# Nanobody design against a nuclear transport factor 2 family protein

The target is a nuclear transport factor 2 family protein from Sphingomonadales.

Target sequence: MRSPDEEAALAVVDRMKEGWQKLDGDLILSLFHDDAVMQSMMKEPYRGKAEIKAMLDGFFAIATAVRMEVLNRRVEGNVVTLERRDHFTARGKSGILPAVGIFEVEDGLIRTWREYYDWGMYERQIAD

Starting nanobody, numbered sequentially along the chain: QVQLQESGGGLVQAGGSLRLSCAASGRTDNIVIMGWYRQAPGKERELVATIDDDGTTDYADSVRGRFTIARDNAKNTVYLQMNSLNPEDTAVYYCNAFKWDPDYLDFERYWGQGTQVTVSS

Predicted complex (target, then binder):
Amino acid sequence: MRSPDEEAALAVVDRMKEGWQKLDGDLILSLFHDDAVMQSMMKEPYRGKAEIKAMLDGFFAIATAVRMEVLNRRVEGNVVTLERRDHFTARGKSGILPAVGIFEVEDGLIRTWREYYDWGMYERQIAD
Amino acid sequence: QVQLQESGGGLVQAGGSLRLSCAASGRTDNIVIMGWYRQAPGKERELVATIDDDGTTDYADSVRGRFTIARDNAKNTVYLQMNSLNPEDTAVYYCNAFKWDPDYLDFERYWGQGTQVTVSS
């Protein structure tokens, strides 16, 4: 019993997961509005596609594997909540990062994406 | 670690032009995007224009066709040519730099102090 907006929002987030797991920065970037905001909530936001692209380029320069283990996937209106454990290999080190993402989707593209996780946990797993 | 020095603001009549400059100094390696934001009284800071290190530009809809951003990578300087100014362009304009930090494996954002642009009718 999902609305068309809910179906579209879920489809976008499913494609986002696909892009990350394929390490496909172009696919990921295509899913954002030109003026989208993406933020890890302990950091300043990335505003617009140029900054988001720079972030993707930086991460994929060091990452060789990503698998998103989805624990909870909820939608209400244009908002998707995705709780996951992200399994990654970066700088030759493998780790797991629990995270919750809040995606606000408009016209089939992400307008905002807020990420809640422990940055220190990620940082310690890729250190050295 | 990065200092941004803005210049070129001022008072101009509607229909006029101004050119803003922003020079980056300090540890300027790995600055991948430079740009301009603006903030009018009582409003939130908004993006005006960006340019990355390969020359790709982006503009807010409100300035597209009137403003041009350019970057001199050798000097770590960005310029904003503002033509056909109208009173709604009145704001403090802030230079912004977006830098990759390989020591922290993350990005850092730097802001200038701002330069006032005032467009009289």

All structures and binding effects here are computed, and only experiments could confirm them.

## CDR3 and CDR1 along the target helix

The first candidate makes two CDR3 edits, F98W and F107V, and ranks worse than the starting design. In that parent, F98 lies against target Y46, E51 and A54, while F107 covers target Y46 and the helix residues A54, M55 and G58. The candidate cannot be placed reliably on the target, so its contacts are unknown. Tryptophan may crowd one site or valine may underfill the other, but the pair cannot be separated. Neither edit is kept.

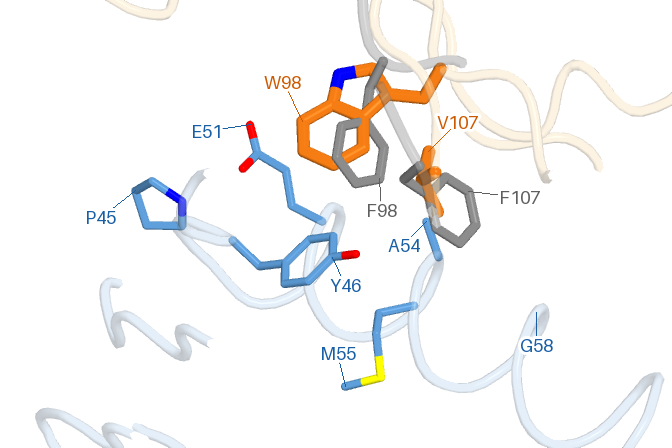
F98W and F107V near target Y46, E51, A54 and M55, with old side chains gray, new ones orange and target residues blue. In every panel, a dashed line is a polar contact in that particular model; the description keeps to bonds found in a majority of the models.

L105W, also in CDR3, scores about level with the parent. Leucine contacts target I62, R91 and I126, whereas tryptophan retains only I62 and R91. The larger ring finds no new partner, and leucine stays.

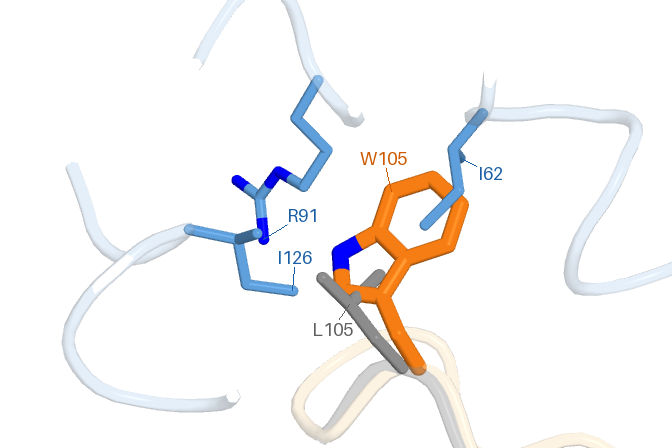
L105W beside target I62, R91 and I126.

With I33V in CDR1, predicted affinity is higher. Valine meets the same target residues as isoleucine, A50 and E51, and the gains appear elsewhere: binder V32 reaches target A54, and framework residues Y37 and L47 settle against target R47. A side chain shorter by one carbon may let this face of the nanobody sit more snugly. The candidate becomes the parent.

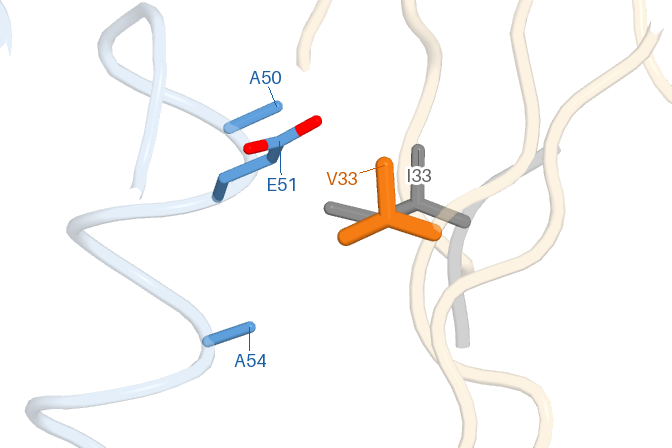
I33V facing target A50, E51 and A54.

## Charged contacts around target E44, E51 and K53

Combining F98R and R109N in CDR3 leaves predicted affinity essentially unchanged. The parent's R109 forms salt bridges with target E44 and E51 and a hydrogen bond to the backbone of target P45, while N109 makes no lasting contact. R98 gives up phenylalanine's contacts with target Y46 and A54 but takes over the E51 bridge and the P45 bond. The nanobody also shifts, bringing its W100 against target Y46. One arginine plausibly compensates for the other, so this does not show that R109 is dispensable. The parent is retained.

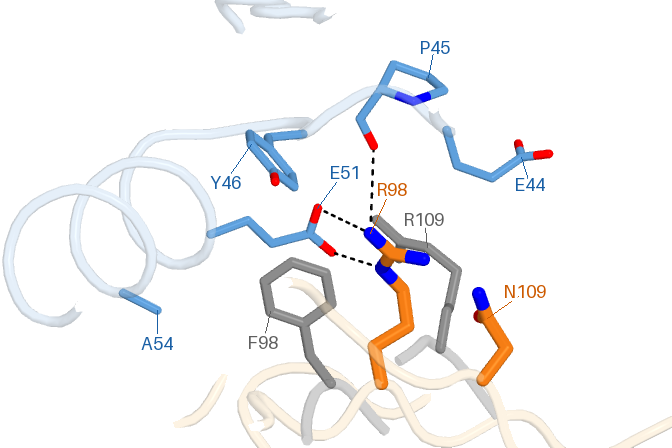
F98R and R109N among target E44, P45, Y46, E51 and A54.

A candidate with D52E in CDR2 and W100T in CDR3 is less likely to bind, by the model. Glutamate preserves aspartate's salt bridge to target K53 and adds contact with target A50. Threonine loses tryptophan's contact with target G58 and only grazes A54. The binder moves, gaining CDR3 contacts with target F59, R91 and Y122 but losing others, including the bridge from its D54 to target K53. Either the longer acid or the missing ring could be responsible, and both edits are dropped.

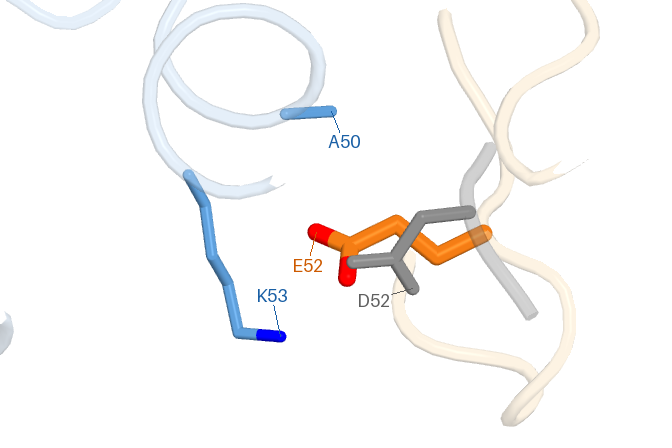
D52E next to target A50 and K53.

## The CDR3 tip and its flanks

L105S ranks about the same as the parent. Leucine's contacts with target I62 and R91 give way to a hydrogen bond from serine to R91. The polar bond may offset the lost nonpolar contact. Given the tryptophan result, this site appears to accept quite different side chains. The parent keeps L105.

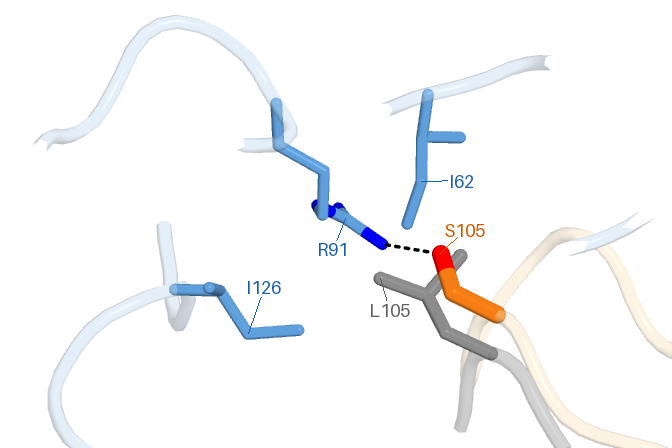
L105S with target I62, R91 and I126.

Next door, Y104R is expected neither to help nor to hurt. Tyrosine has no persistent partner on the target, and arginine only brushes target E123. The opposite charges form no steady salt bridge, which may explain the lack of effect. The edit is not carried forward.

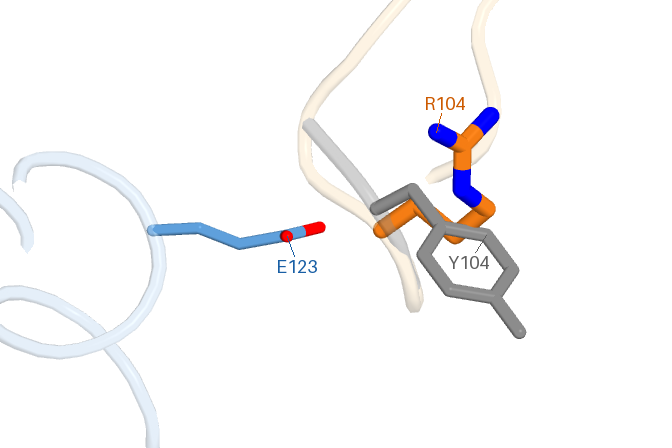
Y104R near target E123.

Y104I together with F107L scores above the parent. Position 104 has no stable target contact before or after. F107 in this parent touches target A54 and M55, and leucine keeps both while adding Y46, although binder F98 loses its contact with A54. A flexible aliphatic side chain may fit between the target's loop and helix better than a rigid ring. The contacts point toward position 107, but neither edit is tested alone. Both join I33V in the new parent.

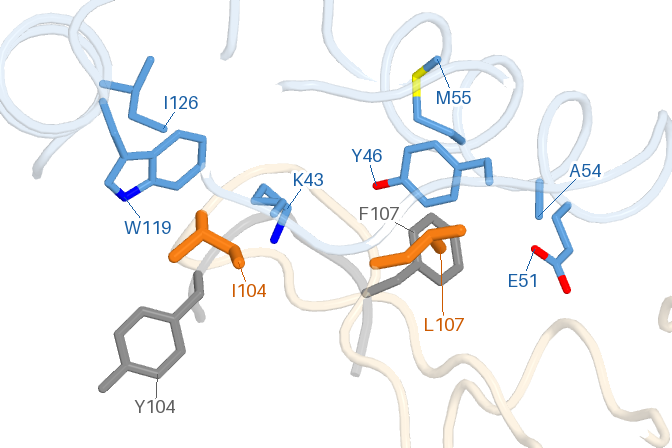
Y104I and F107L with target K43, Y46, A54, M55, W119 and I126.

Predicted affinity is lower with D103S and R109H. D103 has no regular target contact, and serine merely skims target I126. Histidine rests against target E44 but loses arginine's salt bridges to E44 and E51 and its bond to the P45 backbone. Being shorter and mostly uncharged, it probably suits this acidic patch poorly, and here no other arginine steps in. New bonds from the binder backbone to target Y122 and K43 do not rescue the pair, which is set aside.

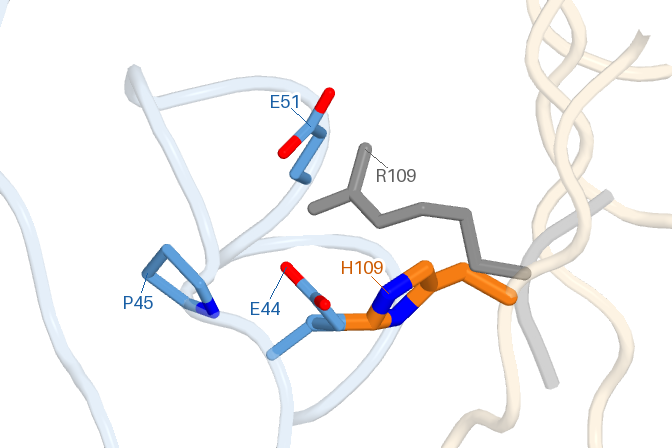
R109H beside target E44, P45 and E51.

P102Q makes no appreciable difference to the ranking. Neither proline nor glutamine holds a contact with the target, and the loop apparently tolerates losing proline's rigidity. The parent stands.

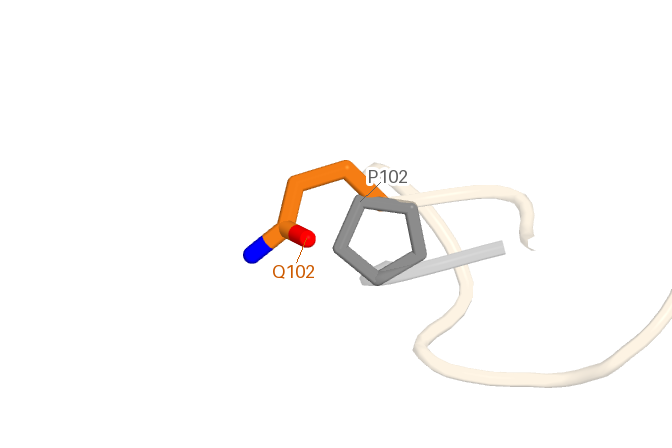
P102Q in CDR3, with no target residue close enough to be drawn.

## The surface from target Y46 to Y122

F98L, near the start of CDR3, scores far above the parent. Leucine touches target Y46 and E51 just as phenylalanine does, so the local contacts do not explain the size of the gain. Further along the loop, binder W100 now reaches target F59, and the backbones of I104 and L105 form hydrogen bonds with target Y122. A close approach between like charges, binder D61 and target D35, also disappears, as do contacts from binder V33 to target E51 and binder D58 to target K49. The smaller side chain may allow the whole loop to seat better. F98L is carried into the parent.

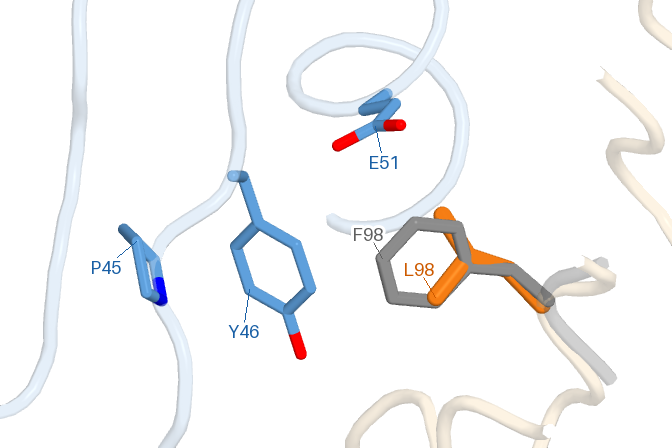
F98L against target P45, Y46 and E51.

With D54W in CDR2 and L107Y in CDR3, the design is far less likely to bind, by the model. Tryptophan forfeits aspartate's salt bridge to target K53 and finds nothing in its place, and the bridge from binder D52 goes too. Tyrosine still contacts target A54 and M55 and adds a hydrogen bond to the A54 backbone. However, it loses leucine's contact with target Y46, along with the bonds from its own backbone to K43 and Y46. Lost charge pairing and a displaced loop could both contribute. Neither edit is adopted.

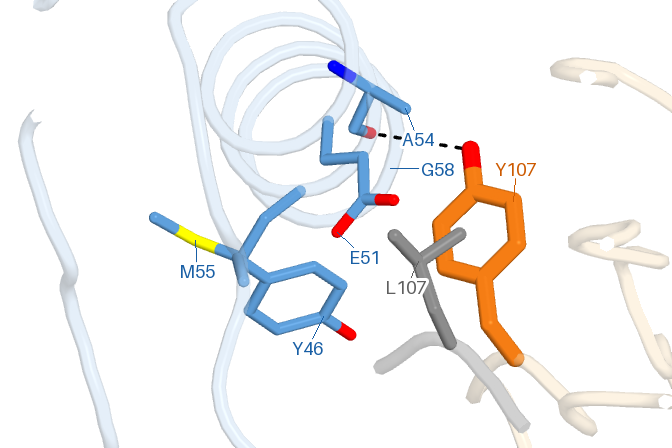
L107Y among target Y46, E51, A54, M55 and G58.

For P102D, predicted affinity is about equal to the parent's. Position 102 now forms a hydrogen bond to target R91 through its backbone, which aspartate can supply as well as proline. The added charge makes no salt bridge, and the backbone bond from binder L105 to target Y122 is lost without evident cost. Proline remains.

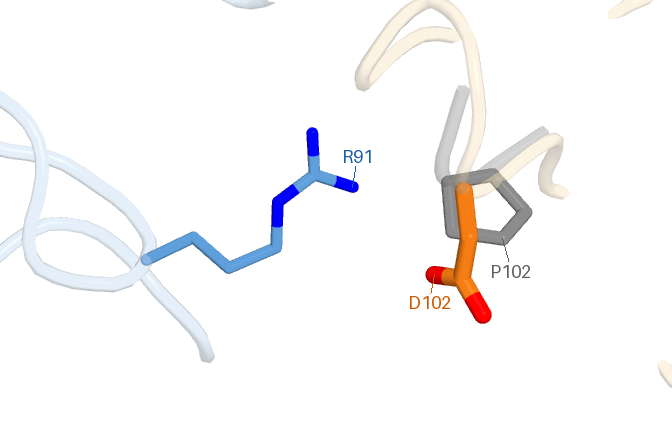
P102D beside target R91.

W100T, this time alone, is expected to hurt. Tryptophan lies over target G58 and F59, whereas threonine makes no sustained contact. Glycine leaves an open patch on a helix that a broad ring can cover, and threonine is probably too short to do so. Binder I104 also loses target W119 and Y122, and binder D52 loses its bridge to K53, though D106 gains contact with W119. This isolates the value of W100, which stays.

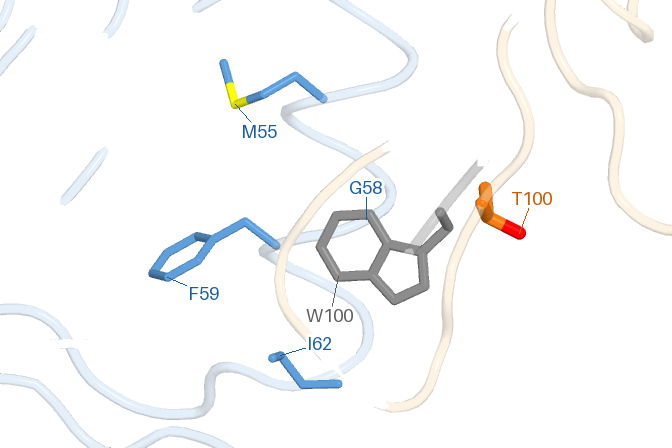
W100T facing target M55, G58, F59 and I62.

The candidate carrying V33Y in CDR1 and D106Y in CDR3 ranks worse. Both tyrosines make more contact than the residues they replace. Y33 presses against target E51, which valine only grazes. Y106 trades aspartate's hydrogen bond with target Y46 for one with S40 and lies against K43, Y46 and W119. Binder E108 gains a salt bridge to target K43, but D52 and D54 both lose theirs to target K53, and Y37 leaves target R47. The added bulk may win local contact at the expense of fit elsewhere. The parent is unchanged.

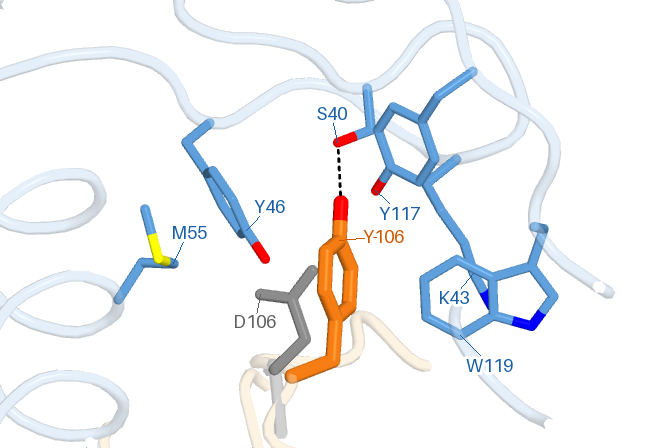
D106Y surrounded by target S40, K43, Y46, M55, Y117 and W119.

W100E with L105Y scores far below the parent. Glutamate hardly reaches target G58 and loses F59, putting a charge where a nonpolar ring sat. Tyrosine keeps target I62 but loses leucine's contacts with R91 and I126 and the backbone bond to Y122. Backbone bonds from binder P102, I104 and L107 to target R91, Y122 and K43, respectively, also vanish. The W100T result suggests that removing tryptophan accounts for some of the drop, but the share due to Y105 is unknown. Both edits are discarded.

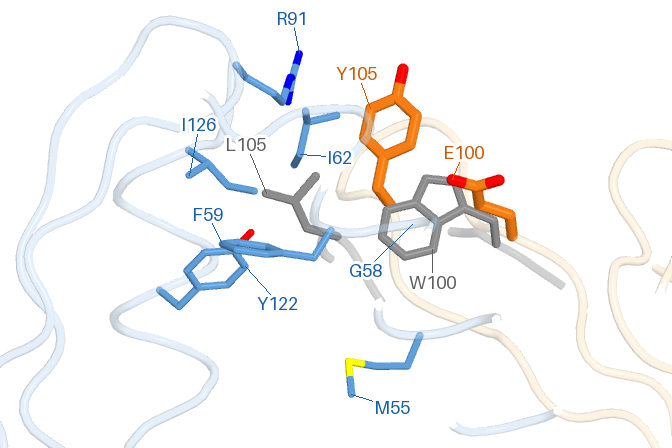
W100E and L105Y near target G58, F59, I62, R91, Y122 and I126.

L98Y lowers predicted affinity. Tyrosine keeps the contact with target E51 but loses Y46. Although binder V32 and V33 gain contacts on the target helix, I104 leaves target W119, and the backbone bonds from I104 and L105 to target Y122 break. Those bonds appeared with F98L, which supports the idea that a ring at position 98 hinders the seating of the loop. Leucine is kept.

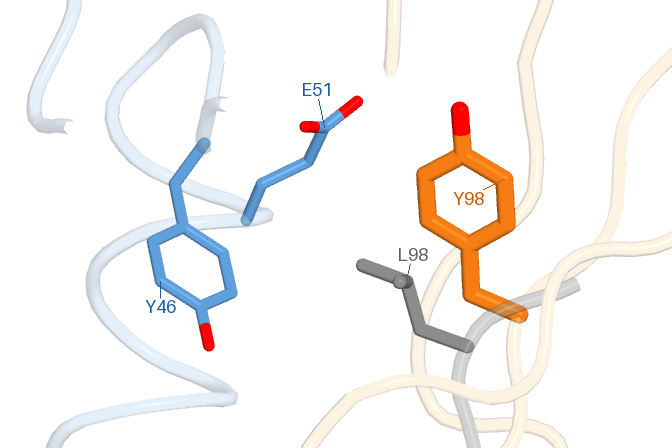
L98Y next to target Y46 and E51.

## The whole interface

The best design is the one produced by F98L. It carries I33V, F98L, Y104I and F107L, ranks far better than the starting nanobody, and has a confidently predicted interface.

Final sequence: QVQLQESGGGLVQAGGSLRLSCAASGRTDNIVVMGWYRQAPGKERELVATIDDDGTTDYADSVRGRFTIARDNAKNTVYLQMNSLNPEDTAVYYCNALKWDPDILDLERYWGQGTQVTVSS

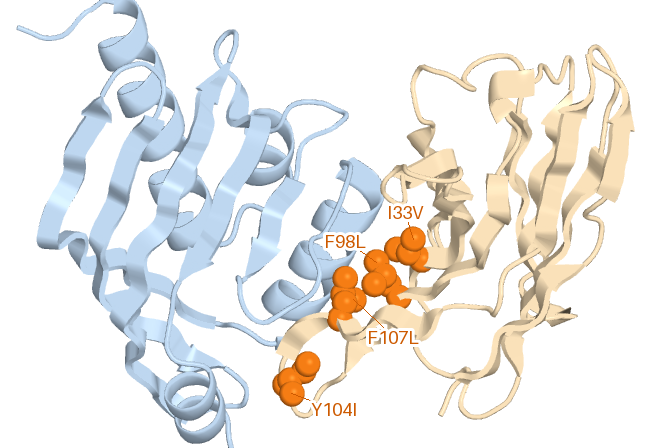
The final complex, with the target pale blue, the binder pale orange and the side chains that differ from the start as orange spheres.

The predictions favor moderately sized aliphatic side chains against target Y46 and the neighboring helix: leucine at binder positions 98 and 107, and valine at 33. Single edits support the choices at 98 and 33, while L107 is supported only together with I104, which ends up against target W119. Position 100 favors the broad ring of tryptophan over target G58 and F59. With these in place, the CDR3 backbone is modelled to bond with target K43, Y46, R91 and Y122.

Around that core, the favored design pairs its charges. Binder D52 and D54 meet target K53, and R109 meets target E44 and E51, while framework Y37 and W111 add hydrogen bonds to the same acidic patch. Positions 102, 104 and 105 tolerate the single edits tried, without predicted gain.

The predictions argue against an aromatic ring at 98 and a small polar residue at 100. From paired edits, and so less firmly, they also disfavor an acid at 100, tyrosine at 33, 106 or 107, and the loss of D54 or R109 without a replacement charge. Extra contact at one position is not expected to help if it costs the loop its backbone bonds or the surrounding residues their salt bridges.